A minibinder and its contacts with a dinitrogenase cofactor biosynthesis domain

The surface our binder covered consisted of glycine-rich loops, a short helix with leucines in and around it, and the exposed edge of a strand. It belonged to a dinitrogenase iron-molybdenum cofactor biosynthesis domain-containing protein from Desulfuromonas. Every structure and outcome here was predicted by computer, and none was measured.

Here was the target: MKLCFPITDNRGLDSQTFSHFGVAPKLLVVDTQTRDVEEVLVHPPEESGSLDKVLSTLNRVKPDALAITGIGQGALDRVRQQGFIVYRAEKTIAATLARLDQQQLEQWPDTTVCTGLDDATLEELSRATGLEITIDKSC

And here was the starting binder, 79 residues long: SPPPEVEITITVRKERDGRLPVSVEADPRELMELIQTEEDYRRLMLAIRWLVAIMKDIVEQSPEPEAVLRERIRIRKIQ

Predicted complex (target, then binder):
Amino acid sequence: MKLCFPITDNRGLDSQTFSHFGVAPKLLVVDTQTRDVEEVLVHPPEESGSLDKVLSTLNRVKPDALAITGIGQGALDRVRQQGFIVYRAEKTIAATLARLDQQQLEQWPDTTVCTGLDDATLEELSRATGLEITIDKSC
Amino acid sequence: SPPPEVEITITVRKERDGRLPVSVEADPRELMELIQTEEDYRRLMLAIRWLVAIMKDIVEQSPEPEAVLRERIRIRKIQ
């Protein structure tokens, strides 16, 4: 099976799954049988992401399934309408594959909850822009 | 003295008709202190475009027909 993960930094199977699927700069496609990995660029670091760019990339790569840690309802509906199975990922790709091997990898539920900006997203933006980007603790 | 920083307030609203109006507010004096070169400007604009894109994604995917996300963001140059 070709299992696709949104990432920001490719460290092979030790890569962390990026929490904002709809704006991911890269995808990592893992063959779950061979454990081969393929990095696919969605957009260069000097551009911002968009769901349309991610979906266009998925339609070109055609994985069997996605593994994600966060997704909004609109994005979830769109990827399922295009025929992708959506699994709930662990923090790392390796951990997700371990659950898959144990037949314990769960599909994403029918509904989801909108998330806000998180520390991982701010860290990635800081790295990509060369600026220090933080939010007030009051949020 | 501390490095220059700017506080940027970004508000993204999801309206019932599907529009996603965005406002970006900042103190112009803080902007002038942060932006000393064309590279400073380009980096700041990239950061804002990314933040807006992500905040739009969050708001658009809310299950509610109307929603608001407002964030106060501190941006500073790395030395």

The binder laid its second helix across the target's loops and helix, and ran its third strand alongside target E132 to T134. In each round, a script mutated the best design so far.

Let's talk about R29E, L46R and R49N, made together. They were predicted to hurt binding. On the second helix, L46 had rested against target E46 and T129, and R49 had brushed target E46 and S48. R29, on the first helix, had no steady partner. The variant could not be placed reliably, and no single mutation could be blamed.

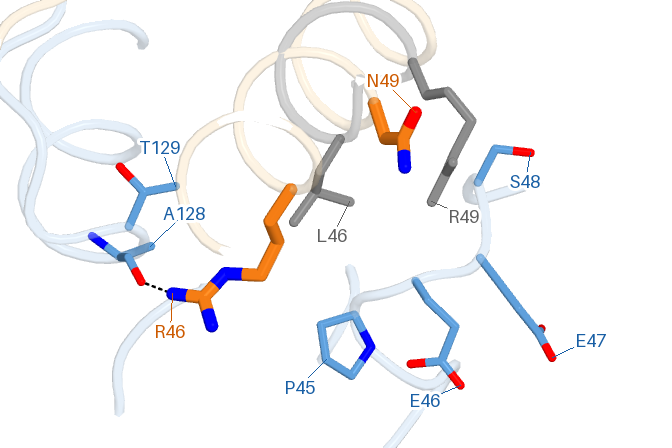
L46R and R49N near target P45 to S48, A128 and T129, with old side chains gray, new ones orange and target residues blue. Throughout, dashed lines are the polar contacts of just the one model drawn; the discussion ignores those that don't recur across predictions.

Where D57V was made, predicted affinity slipped. D57, on the second helix, had only grazed target G22 and V23, and the valine's position was uncertain, so the contacts explained little. Valine is a poor helix former with no polar group to offer the loop, and either property may have mattered.

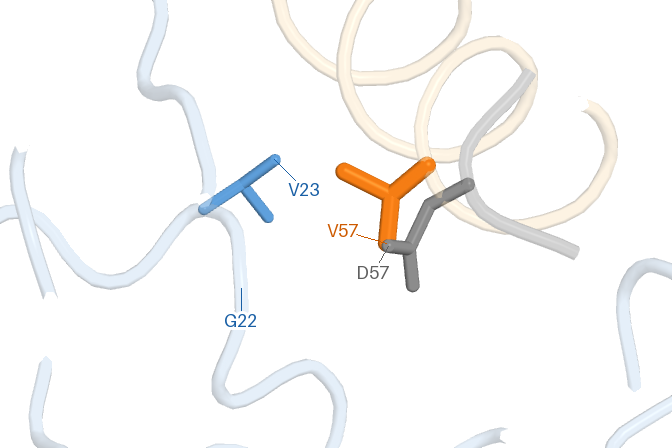
D57V beside target G22 and V23.

With W50L in place, modelled binding stayed about level. This mid-helix tryptophan had touched target V23, H43 and L125, whereas leucine reached only L125. A few contacts elsewhere went too, including the hydrogen bond from binder Q61. A smaller hydrophobic group apparently sufficed, but without a gain, W50 stayed.

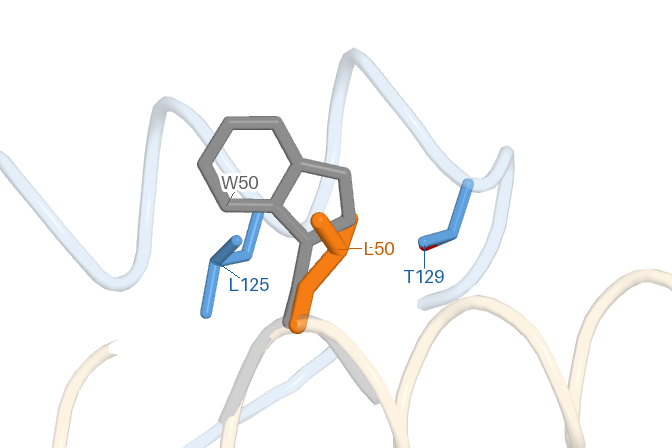
W50L near target L125 and T129, with the old binder overlaid on the new pose.

Next came I54T, E71Q and I78M: a worse binder, by prediction. I54 had nestled against target H20, L117 and L125. E71, on the strand, had touched target L117, and I78, in the tail, had lain along target G130 to E132. No trustworthy arrangement emerged. Putting polar threonine against two leucines was a plausible cost, though it was not tested alone.

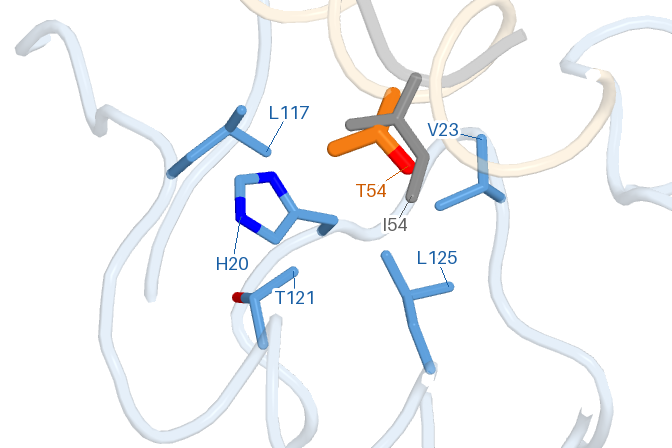
I54T among target H20, V23, L117, T121 and L125.

After I75L, the computed interaction was essentially undisturbed. Both side chains reached from the strand to target L131 and I133, with minor shifts in contacts elsewhere. That patch seemed to accept either hydrophobic shape, and I75 was retained.

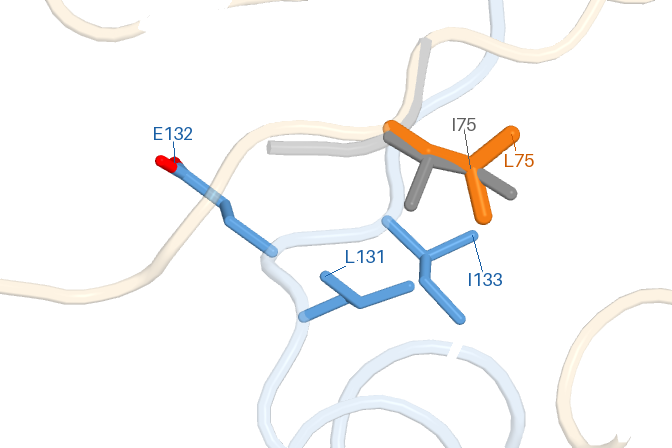
I75L against target L131, E132 and I133.

For L46Q, M55Y and I58N, our model estimated diminished binding. All three sat on the second helix, where L46 had met target E46 and T129, M55 had met target L117, and I58 had met target H20, C114 and G116. The new contacts were unresolved. Making this face more polar probably cost some packing, but the three effects could not be separated.

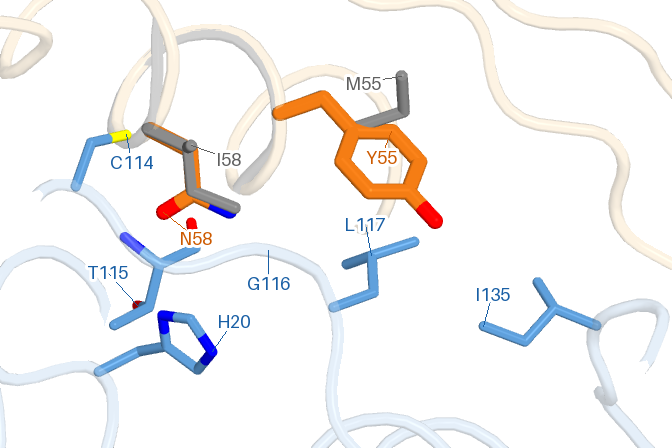
I58N and M55Y, overlaid on the earlier pose, near target H20, C114 to L117 and I135.

Let's turn to R76I. It left predicted binding about the same. The arginine's salt bridge to target E132 disappeared, but isoleucine still leaned on that residue and kept the backbone hydrogen bond to it. Strand pairing runs through the main chain, which may be why the charge was dispensable. The mutation was not kept.

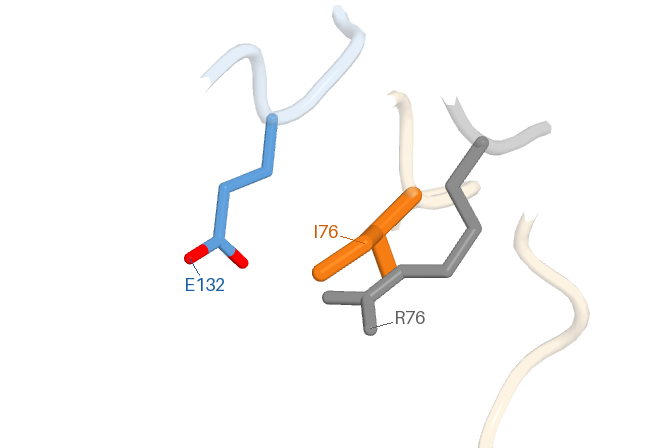
R76I opposite target E132.

Where E71R was made, expected affinity was roughly preserved. Glutamate had rested on target L117, which arginine only skimmed. Binder W50 also lost target V23, and binder Q61 lost its hydrogen bond. Charge at this strand position seemed unimportant, and the starting sequence remained the best design so far.

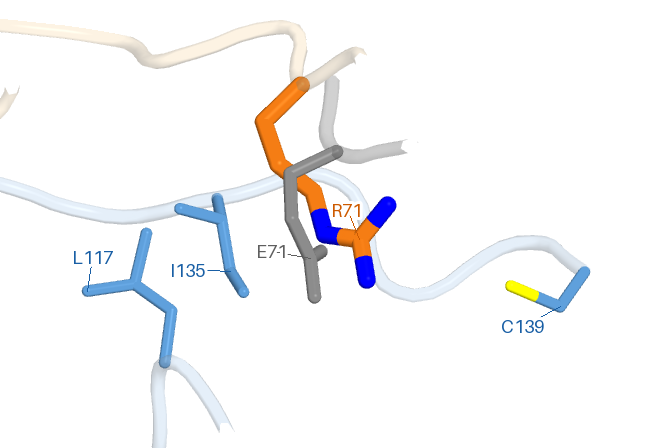
E71R near target L117, I135 and C139.

With D57E, Q61E and K77Q in place, predicted binding rose. One carbon longer than aspartate, E57 reached hydrogen bonds with target H20 and the backbone of G22, and lay against V23. Q61 had bonded to the backbone of target G72. E61 instead bonded to the backbone of target G74 and A75, while touching G72 and C114.

Target G74 and A75 lay at the start of a helix, where free backbone NH groups generally welcome a negative charge. Binder position 77 hardly met target L131 before or after, so the glutamates were the likelier contributors, though neither was isolated. Elsewhere, binder L51 gained target I133, while binder L46, W50 and I58 lost some packing. All three mutations were carried forward.

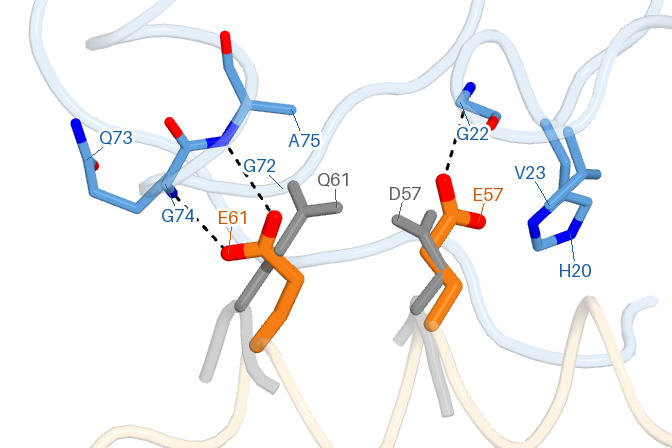
Q61E and D57E with target H20, G22, V23 and G72 to A75.

Then I58R: a far worse binder in the calculation. I58 had sat against target G116, and the arginine variant found no dependable placement. Packing on glycine means lying close to the backbone, which probably left little room for a long, charged side chain.

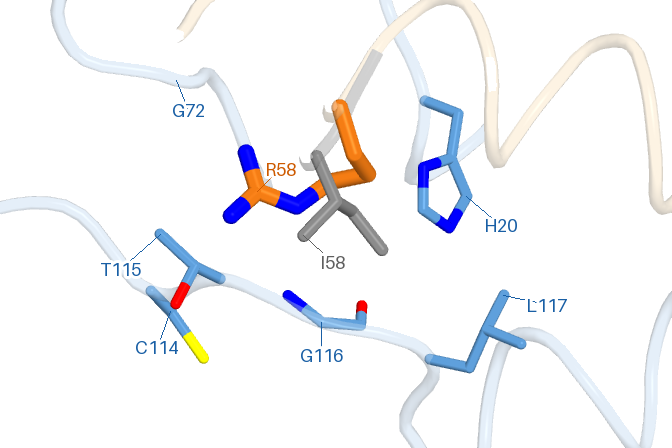
I58R near target H20, G72 and C114 to L117.

Due to I54G, the modelled interaction was severely undermined. I54 had filled the space among target F18, H20, L117 and L125. The new complex was too uncertain to read, but glycine presumably emptied that largely hydrophobic pocket and may have loosened the helix. That fitted the earlier setback involving threonine.

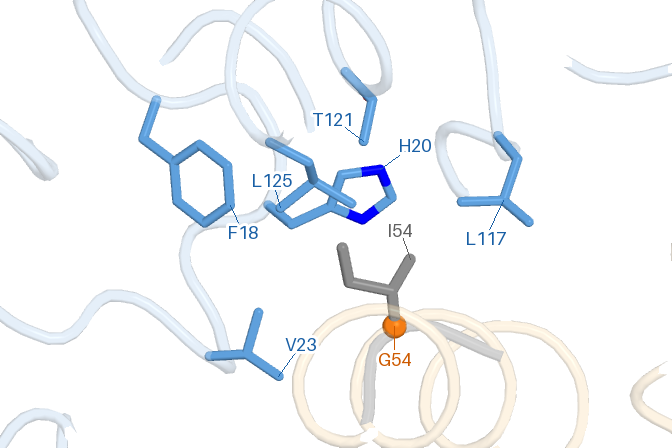
I54G, overlaid on the earlier pose, among target F18, H20, V23, L117, T121 and L125.

Our model estimated that R49N did not appreciably change binding. Arginine had hydrogen-bonded to the backbone of target E46, while the shorter asparagine merely brushed target P45, E46 and S48. That bond apparently added little, and R49 stayed.

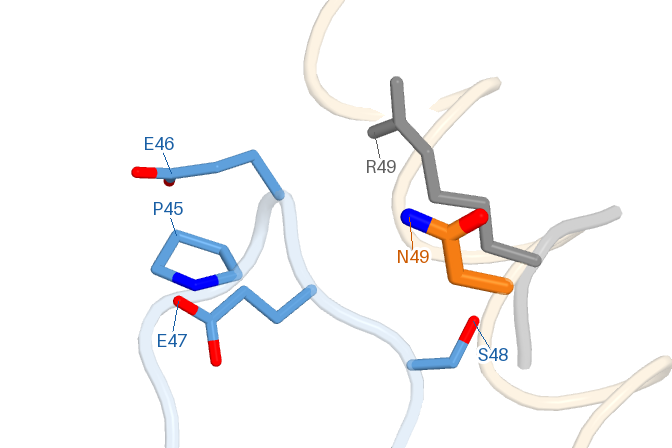
R49N beside target P45, E46, E47 and S48.

Let's consider E57H. It was predicted to hurt binding. Glutamate had linked target H20 to the backbone of target G22, and the histidine variant gave no clear pose. A ring probably could not reproduce the carboxylate's reach and hydrogen bonding, in keeping with valine's poor showing here.

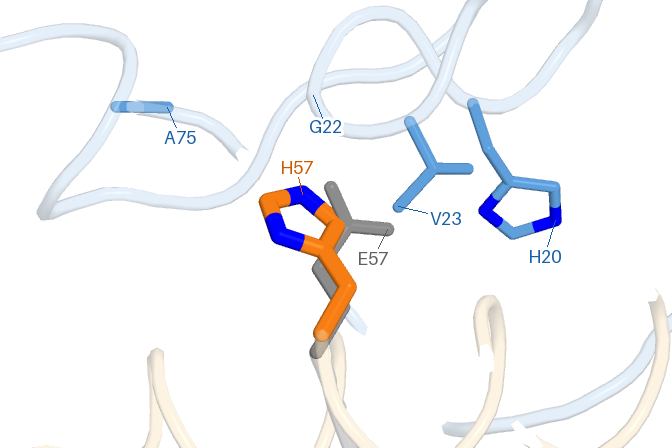
E57H near target H20, G22, V23 and A75.

Where L46R was made alone, predicted affinity climbed sharply. Leucine had by now touched only target T129. Arginine lay against target P45 and hydrogen-bonded to the backbone of target A128, near the end of a helix, where exposed carbonyls suit a positive side chain. Binder W50 also gained target A128 and T129, and binder I54 gained target V23, suggesting that the helix had seated more snugly.

This became the best design so far. Remember that L46R had also appeared in the first round, where its companions, or the absence of the later mutations, may have masked its value.

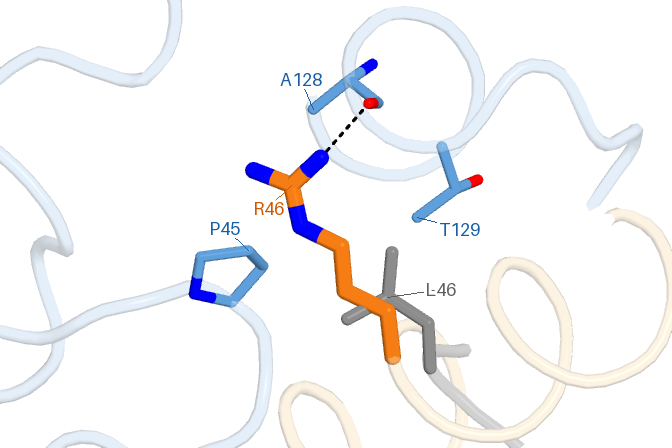
L46R with target P45, A128 and T129.

With R43L, R72E and R74M in place, computed binding fell steeply. On the helix, R43 had rested on target L131. On the strand, R72 had grazed target T134 to D136, while R74 had paired with the backbone of target T134 and formed a salt bridge with D136. The new contacts could not be established. Removing positive charge and adding an acid near that aspartate may have been costly, but no mutation was isolated.

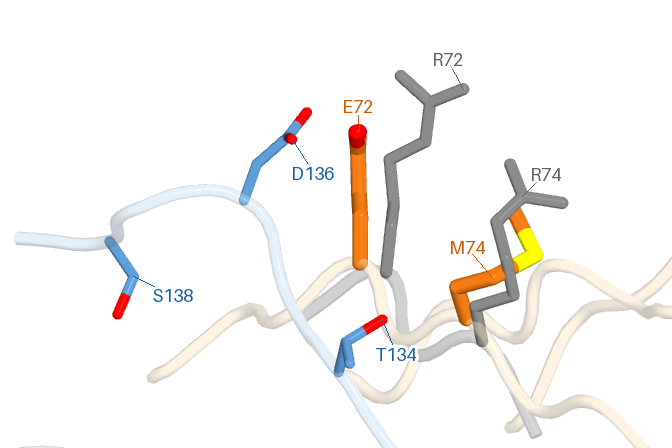
R74M and R72E near target T134, D136 and S138.

Then R49N, A53G and I58R: a much worse predicted binder. N49 kept a hydrogen bond to the backbone of target E46. But G53 scarcely reached target V23, where alanine had packed, and R58 traded isoleucine's contact with target G116 for a glancing one with C114. Binder I54 shifted from target V23 to G116, and binder E57 lost its hydrogen bonds. The earlier single mutations pointed to I58R as the main suspect, though glycine may have contributed.

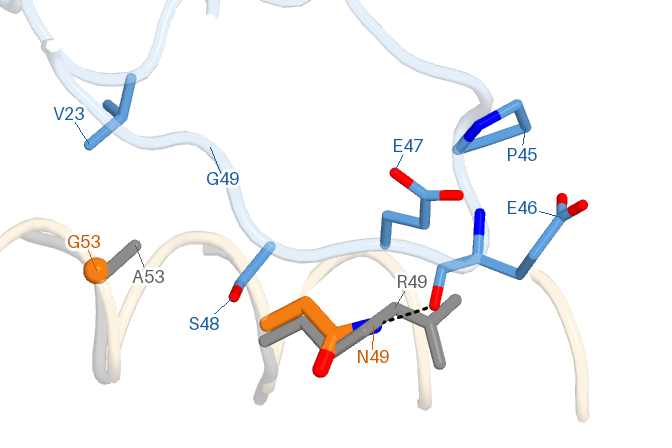
R49N and A53G with target V23 and P45 to G49.

The best design overall carried L46R, D57E, Q61E and K77Q. It was predicted to bind far better than the start, with a confidently modelled interface.

Its sequence was: SPPPEVEITITVRKERDGRLPVSVEADPRELMELIQTEEDYRRLMRAIRWLVAIMKEIVEESPEPEAVLRERIRIRQIQ

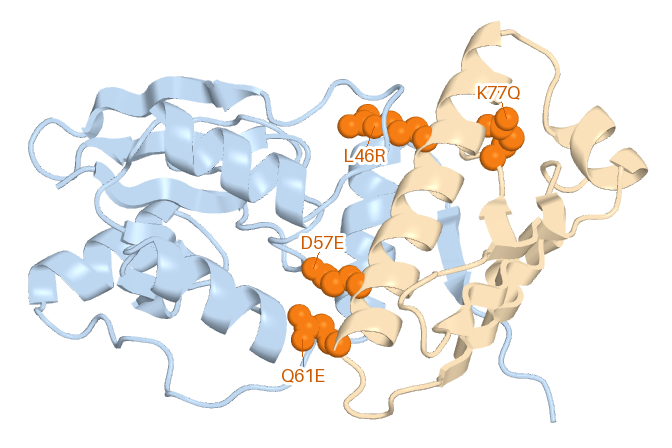
The whole final complex, with the target pale blue, the binder pale orange and the side chains changed from the start as orange spheres.

So what did this target want? The predictions favored a hydrophobic helix face, with binder I54 filling the pocket by target L117 and L125 and binder I58 fitting against target G116. Around that core, they favored charged side chains that reached the target's backbone: R46 at the end of one target helix, E61 at the start of another, and E57 beside target H20 and G22. The case for E61 rested on a combined change.

Along the strand, the favored design kept backbone pairing through binder positions 74 and 76, and positive charge near target D136. Leucine was tolerated at binder positions 50 and 75, as were changes of charge at 49, 71 and 76. The predictions argued against stripping the side chain from 54, putting arginine at 58, or using valine or histidine at 57, and, less certainly, against making the strand more acidic near target D136.